# A nanobody against the carrier domain of atnA

The surface covered by this nanobody brought together three parts of its target: the first helix, the end of a later helix with the loop after it, and the C-terminal helix and tail. The target was the carrier domain of the nonribosomal peptide synthetase atnA from *Emericella nidulans*. All structures and binding effects here were computed, not observed.

Target sequence: DPADKLALALSEPISRLLAGDDEAYLETLKGRNIVLSQSGLNSITVVSMRAMIRDKFNADVSIDRLMESTVTIQDVARMIEHGN

Starting nanobody: QVQLVESGGGLVQAGDSLRLSCAASGRTSSNTIYGWFRQALGKEREFVAVIFRLFGITYYTDSVKGRFTISRDNAKNTVYLQMNSLKPEDTAVYYCARRDRGSGGSIYSVEYNDYWGQGTQVTVSS

Predicted complex (target, then binder):
Amino acid sequence: DPADKLALALSEPISRLLAGDDEAYLETLKGRNIVLSQSGLNSITVVSMRAMIRDKFNADVSIDRLMESTVTIQDVARMIEHGN
Amino acid sequence: QVQLVESGGGLVQAGDSLRLSCAASGRTSSNTIYGWFRQALGKEREFVAVIFRLFGITYYTDSVKGRFTISRDNAKNTVYLQMNSLKPEDTAVYYCARRDRGSGGSIYSVEYNDYWGQGTQVTVSS
Repeated sequence: DPADKLALALSEPISRLLAGDDEAYLETLKGRNIVLSQSGLNSITVVSMRAMIRDKFNADVSIDRLMESTVTIQDVARMIEHGN
Repeated sequence: QVQLVESGGGLVQAGDSLRLSCAASGRTSSNTIYGWFRQALGKEREFVAVIFRLFGITYYTDSVKGRFTISRDNAKNTVYLQMNSLKPEDTAVYYCARRDRGSGGSIYSVEYNDYWGQGTQVTVSS
């Protein structure tokens, strides 16, 4: 499944961004299809996430989409594949 | 400046294989996406295959899945399209395309590519 390939690739950079230097928290996030807004994404870190997606995945996903209450890593993968 | 030059096209019979090459020049970035698109006579240019440079992730249009393989050789800065089990419906001019800057557009879209080659003709006779 193409979306699963992108979701797998997104998992570590998204988890790292959310966890920062907190290695214990990072381990709780890795490999899971987490809901971004419920896992530590906020108005400060979302800008970094948008930039990371652009820099690593050649995609521009809007801040409003990333902050939606139900958006998961798999949803971000779908946004990269099909467009925002 | 980026240039893309396709080669490897030709006239073949149904069931044959061809390998297209796209030689890229100029600087690349880690997030570069290369793609192959094709345009049959009288039709609009359509997506065939794409490869993400950083992760090696590939996507294909449904009609070529299992028959075509996109790949790249970073040392040669070259992208390939291996086309097996060719059908008359695959007859088209094949274009190499490259996307360097992030966009909000679909990876399948023609309009979000920054660079294009001049194309190479593939003709598959029945």

Numbering runs sequentially along each chain, without an antibody scheme. Changes always refer to the binder, and each design was built on and compared with the template, the best design so far.

## CDR2 and CDR3 across the target's helices and loops

After p.Arg99Trp + p.Gly102Pro + p.Ile107Pro + p.Tyr108Ile, the binder was predicted to hold the target far more loosely. In the template's CDR3, the backbones of Arg99 and Gly102 hydrogen-bonded to target Asn58, while the Ile107 backbone and Tyr108 bonded to target Glu81. Proline lacks a backbone NH and isoleucine lacks tyrosine's hydroxyl, so both attachments may have suffered. No reliable binding geometry emerged.

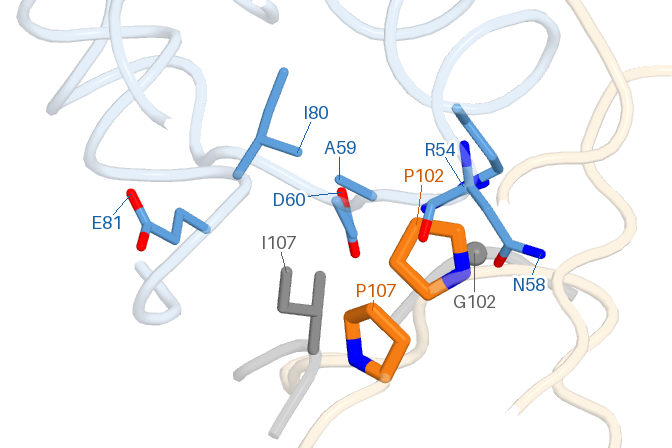
Changes p.Gly102Pro and p.Ile107Pro overlaid on the template's pose near target Asn58 and Glu81, with old side chains gray, new ones orange and target residues blue. These views use one predicted model apiece and draw its polar contacts as dashes; the description keeps to bonds found in a majority of the models.

With p.Tyr59Leu + p.Ser103Asn + p.Gly104Ser + p.Ser106Leu, the computed verdict was severe impairment. Tyr59 in CDR2 had touched target Pro2, Leu6 and Glu81 and hydrogen-bonded to the Pro2 backbone. Binder residues 103, 104 and 106 had bonded to the backbones of target Asp60, Asn84 and Glu81, respectively. Replacing glycine may have strained this turn, but the new complex was too uncertain to tell.

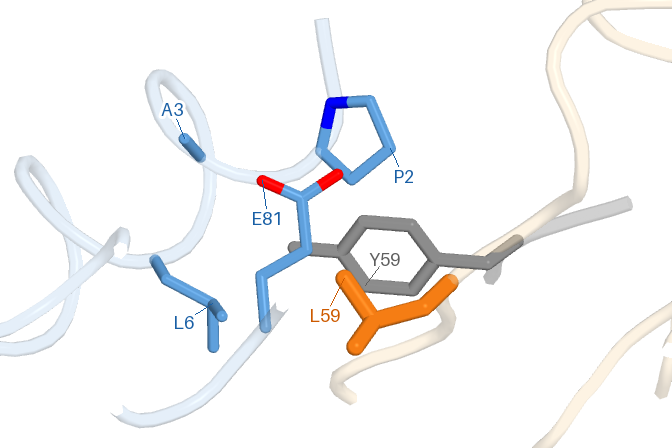
Change p.Tyr59Leu beside target Pro2, Leu6 and Glu81.

Against the template, p.Phe55Gln + p.Thr58Arg + p.Arg101Asn + p.Ile107Asn was predicted to bind much more weakly. Binder Thr58 and Arg101 had only grazed the target, whereas Phe55 had rested on target Ala9, Lys56 and Phe57, and Ile107 on Glu81. Polar amides plausibly suited those packing roles poorly, though the binder could not be placed with confidence.

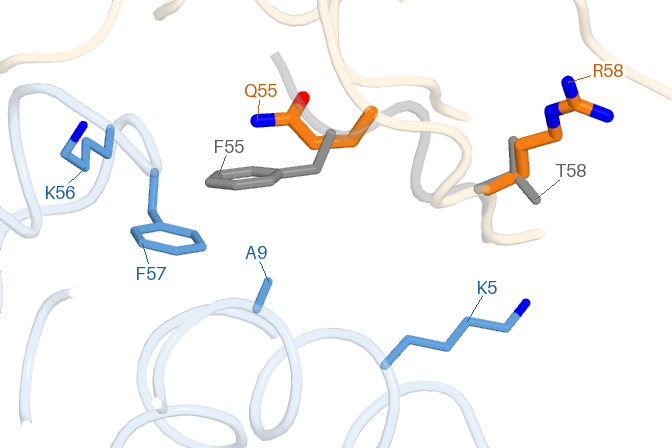
Changes p.Phe55Gln and p.Thr58Arg overlaid on the template's pose near target Lys5, Ala9, Lys56 and Phe57.

Applying p.Tyr59Phe + p.Arg99Asn + p.Asp100Arg + p.Ser106Tyr yielded a far looser predicted binder, with no dependable pose. Phenylalanine removed the hydroxyl available to target Pro2, and tyrosine added bulk where little Ser106 had met target His82. The other changes rearranged charge beside target Asn58.

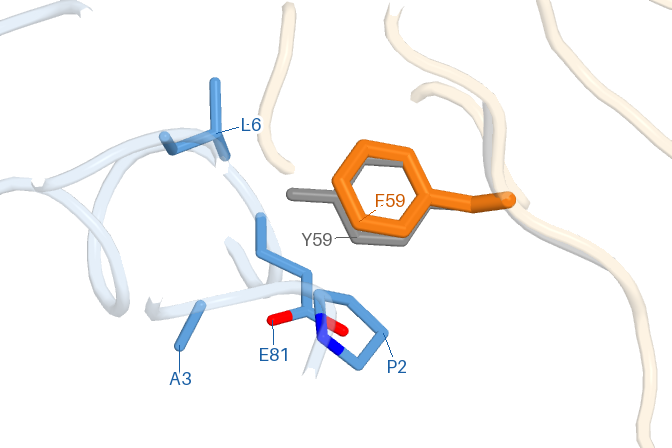
Change p.Tyr59Phe overlaid on the template's pose near target Pro2, Leu6 and Glu81.

The effect of p.Tyr59Trp + p.Arg99Lys on modelled engagement was a large reduction. Both changes were conservative, yet the binder's position became uncertain. Tryptophan may have been too wide beside target Pro2, or lysine a poor substitute for arginine's flat guanidinium group against target Asn58.

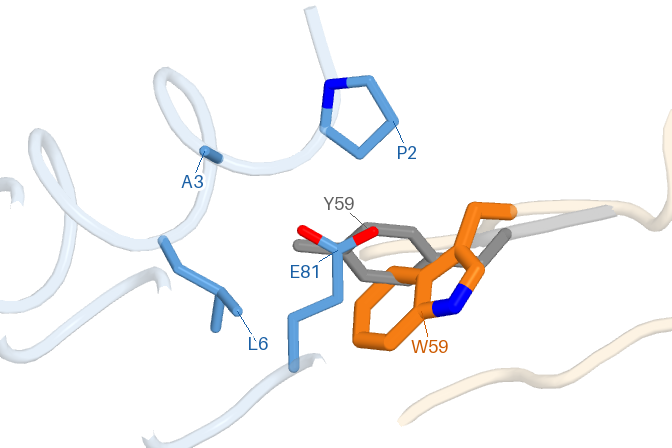
Change p.Tyr59Trp overlaid on the template's pose near target Pro2, Leu6 and Glu81.

After p.Leu54Val + p.Ile107Leu, the predicted grip was much looser and no clear pose remained. Leu54 in CDR2 had leaned on target Lys56, and Ile107 on target Glu81. Both positions stayed hydrophobic, suggesting that side-chain length or branching mattered at one or both.

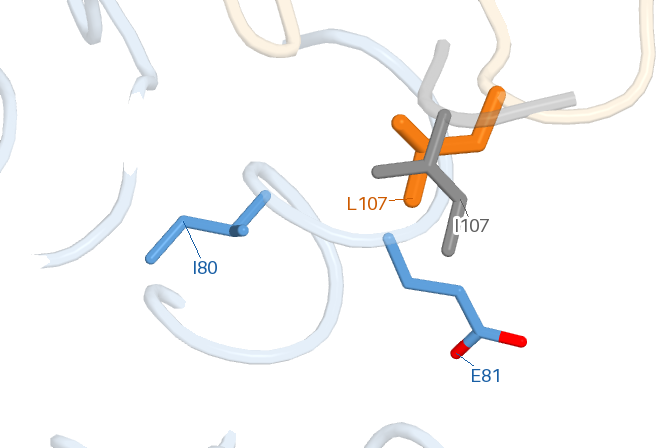
Change p.Ile107Leu beside target Ile80 and Glu81.

Introducing p.Tyr59Lys + p.Ser106Thr severely impaired predicted binding. Lysine put a charge where tyrosine had covered the nonpolar target residues Pro2 and Leu6, and threonine added a methyl group next to target His82. Without a trustworthy complex, neither could be singled out.

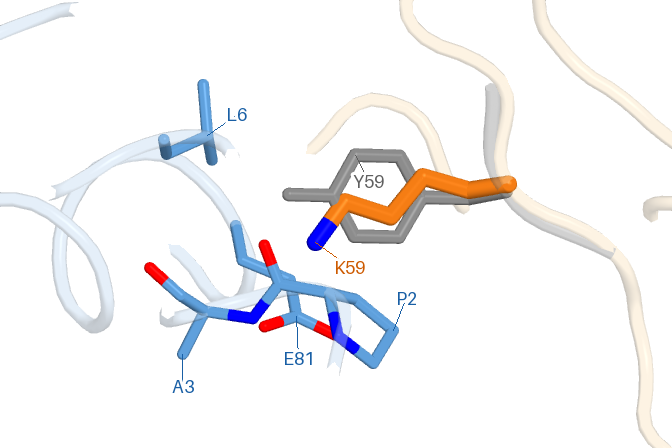
Change p.Tyr59Lys overlaid on the template's pose near target Pro2, Leu6 and Glu81.

Next to the template, p.Phe55Val + p.Tyr59Asn was predicted to bind more tightly, and it became the new template. Val55 kept contact with target Phe57, while Asn59 touched only target Pro2 and lost tyrosine's hydrogen bond. Binder Phe52 newly reached target Ile80, although Arg99 lost its packing against target Asn58 and Ser106 its bond to target Glu81. Smaller side chains may have let CDR2 settle differently, but the contacts alone did not explain the gain.

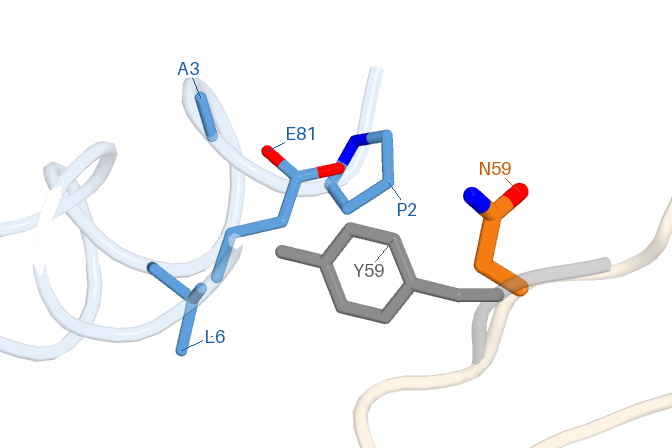
Change p.Tyr59Asn beside target Pro2, Leu6 and Glu81.

## CDR1 and the other loops around target Asn58

The design carrying p.Asn31Ser + p.Tyr108Thr came out as a far looser binder in the prediction. Asn31 in CDR1 had bonded to the target's Arg54 backbone and to Asn58, and had lain against Asp55. Tyr108 had bonded to target Glu81. The shorter replacements perhaps fell short of these partners, although their placement was unresolved.

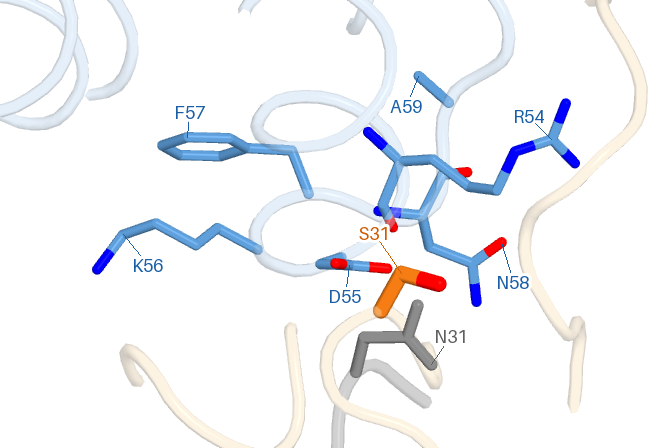
Change p.Asn31Ser overlaid on the template's pose near target Arg54, Asp55 and Asn58.

Under p.Ser29Leu + p.Asn59Ile + p.Gly102Leu + p.Tyr112Ser, computed engagement improved, and this design became the template. Ile59 touched target Leu6 as well as Pro2, a natural match for a nonpolar side chain. Leu102 traded glycine's backbone bond for packing against target Arg54, Asn58 and Ala59. Binder Ile57 reached target Ala9, and the backbones of binder Thr58 and Asp100 bonded to target Lys5 and Asn58, respectively, while Ser103 lost its bond to target Asp60. Binder positions 29 and 112 made no lasting contact before or after, so the added packing was the likelier source of the gain.

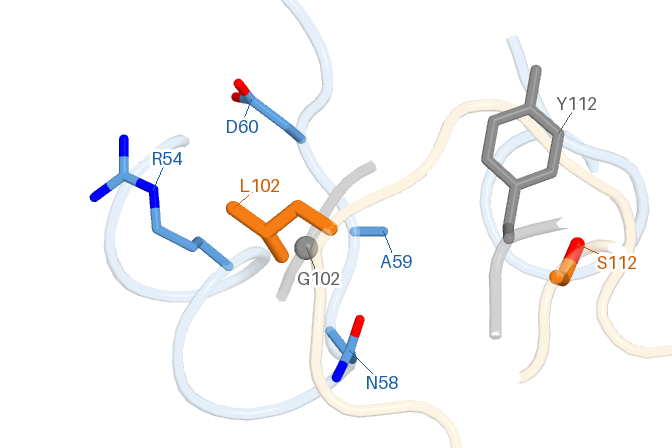
Changes p.Gly102Leu and p.Tyr112Ser, shown with target Arg54, Asn58, Ala59 and Asp60.

After p.Asn31Arg + p.Leu102Ile, the binder was expected to hold on more tightly, and both changes entered the template. Arg31 kept the contacts with target Asp55 and Asn58, exchanging the bond to target Arg54 for a backbone-to-backbone bond with Asp55. Its positive charge may have suited that acidic neighbor, though no salt bridge appeared. Ile102 retained leucine's contacts and added target Asp60.

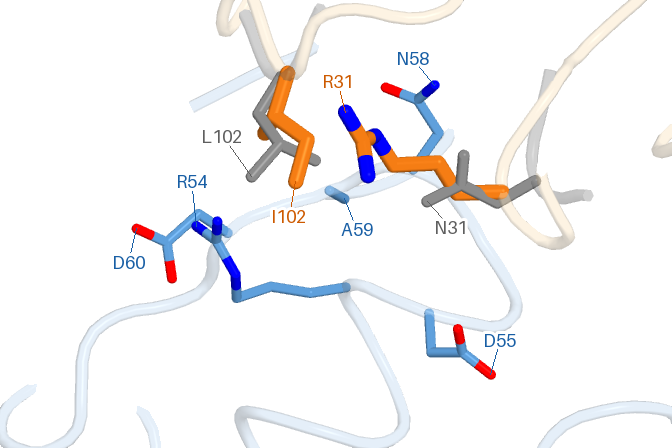
Changes p.Leu102Ile and p.Asn31Arg beside target Arg54, Asp55, Asn58 and Asp60.

For p.Phe52Val + p.Arg99Met, the predicted verdict was a large impairment, with no settled pose. Phe52 had spanned the hydrophobic target residues Leu6, Phe57 and Ile80, a patch that valine was probably too small to fill. Arg99 had by now been hydrogen-bonding to both the side chain and backbone of target Asn58, a role that methionine's side chain could hardly take over.

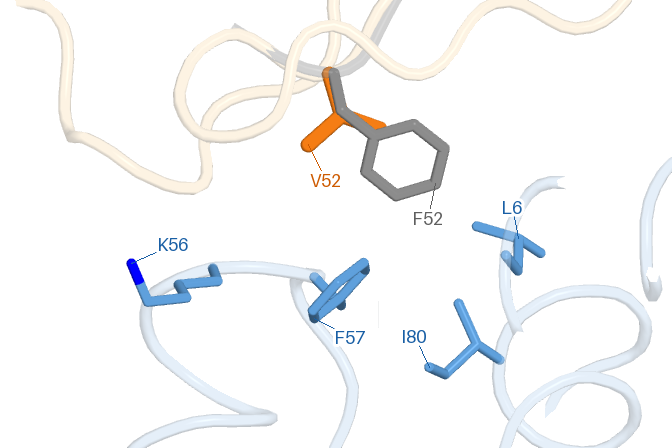
Change p.Phe52Val overlaid on the template's pose near target Leu6, Phe57 and Ile80.

Compared with the template, p.Ser30Gly + p.Arg31Trp + p.Ile59Lys + p.Arg99Lys was modelled as binding far more weakly. Gly30 lost serine's hydrogen bonds to target Asp55, and Trp31 lost the backbone bond to it. Lys99 kept only part of arginine's hold on target Asn58, and the backbone bonds from binder Thr58 and Asp100 disappeared. Lys59 gained a bond to the target's Pro2 backbone, apparently too little to compensate.

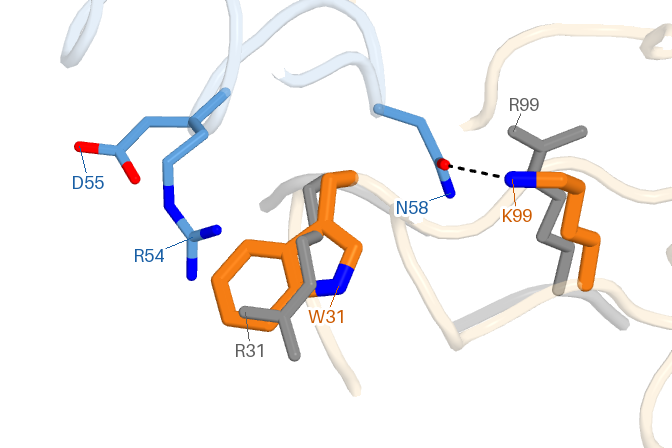
Changes p.Arg31Trp and p.Arg99Lys beside target Arg54, Asp55 and Asn58.

Applying p.Ser30Arg + p.Arg31Trp + p.Ile102Phe + p.Gly105Trp produced a much looser predicted binder. Arg30 replaced serine's hydrogen bonds with a salt bridge to target Asp55, but Trp31 again lacked the backbone bond there. Phe102 lost contact with target Arg54 and Ala59, suggesting that a flat ring fitted less well than a branched chain, and binder Asp100 let go of target Asn58. Trp105, like glycine, merely brushed target His82 and Gly83.

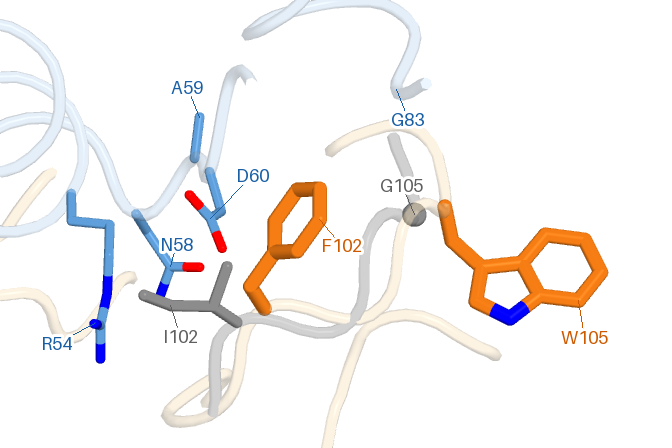
Changes p.Ile102Phe and p.Gly105Trp near target Arg54, Asn58, Asp60 and Gly83.

With p.Arg31Glu + p.Phe52Tyr + p.Arg99Tyr + p.Asp100Asn, computed engagement fell sharply. Glu31 put a negative charge where arginine had met target Asp55, and Tyr52 brought a hydroxyl to the hydrophobic patch. The other changes altered two partners of target Asn58. Any could have contributed, as the resulting pose was unreliable.

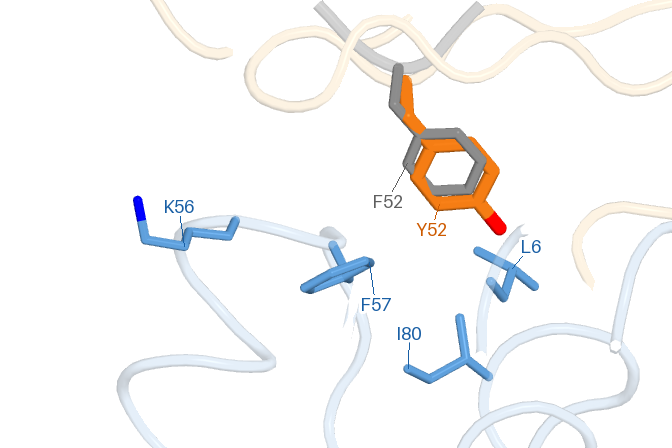
Change p.Phe52Tyr beside target Leu6, Phe57 and Ile80.

After p.Arg31Tyr + p.Ser106Gln, the binder was predicted to hold the target more loosely. Tyr31 still lay against target Asp55 but lacked the backbone bond to it, while Gln106 touched target His82 as serine had. The backbone of binder Arg101 gained a bond to target Asn58, those of Arg99 and Asp100 lost theirs, and Ile59 slipped off target Leu6.

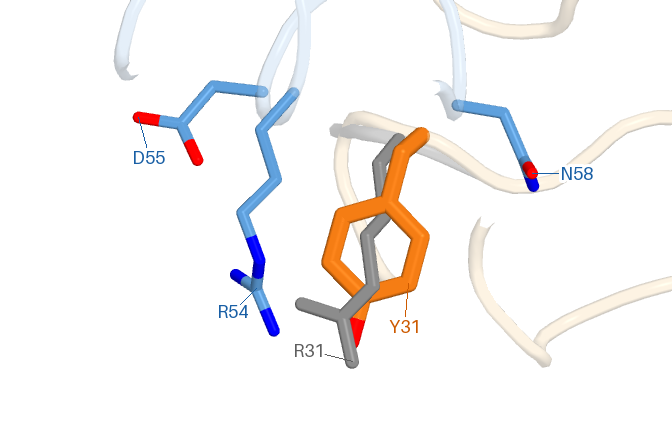
Change p.Arg31Tyr beside target Arg54, Asp55 and Asn58.

## The whole interface

The best design overall carried p.Ser29Leu + p.Asn31Arg + p.Phe55Val + p.Tyr59Ile + p.Gly102Ile + p.Tyr112Ser. It was predicted to bind far better than the starting nanobody, with a confidently modelled interface.

Final nanobody: QVQLVESGGGLVQAGDSLRLSCAASGRTLSRTIYGWFRQALGKEREFVAVIFRLVGITIYTDSVKGRFTISRDNAKNTVYLQMNSLKPEDTAVYYCARRDRISGGSIYSVESNDYWGQGTQVTVSS

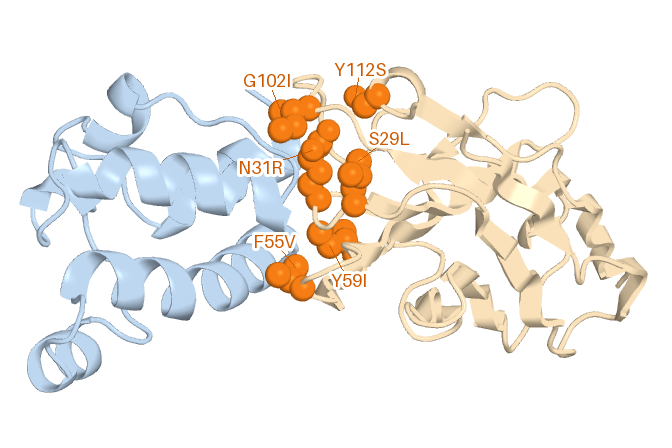
The final complex, with the target pale blue, the binder pale orange and side chains that differ from the start as orange spheres.

Because changes always came in groups, the preferences at single positions remained inferences. Around target Asp55 and Asn58, the predictions favored hydrogen bonding from binder Ser30, Arg31, Arg99 and the Asp100 backbone, with a branched aliphatic residue at 102. Over the target's Pro2, Leu6, Phe57 and Ile80, they favored Phe52 flanked by compact nonpolar side chains such as Val55 and Ile59. At the target's C-terminal end, they favored keeping Gly104 by Asn84, a small Ser106 by His82, and Ile107 and Tyr108 on Glu81.

The predictions argued against aromatic rings at binder positions 31 and 102 and against replacing Arg99 or Ile107, where even close chemical relatives appeared only in designs expected to bind far more weakly.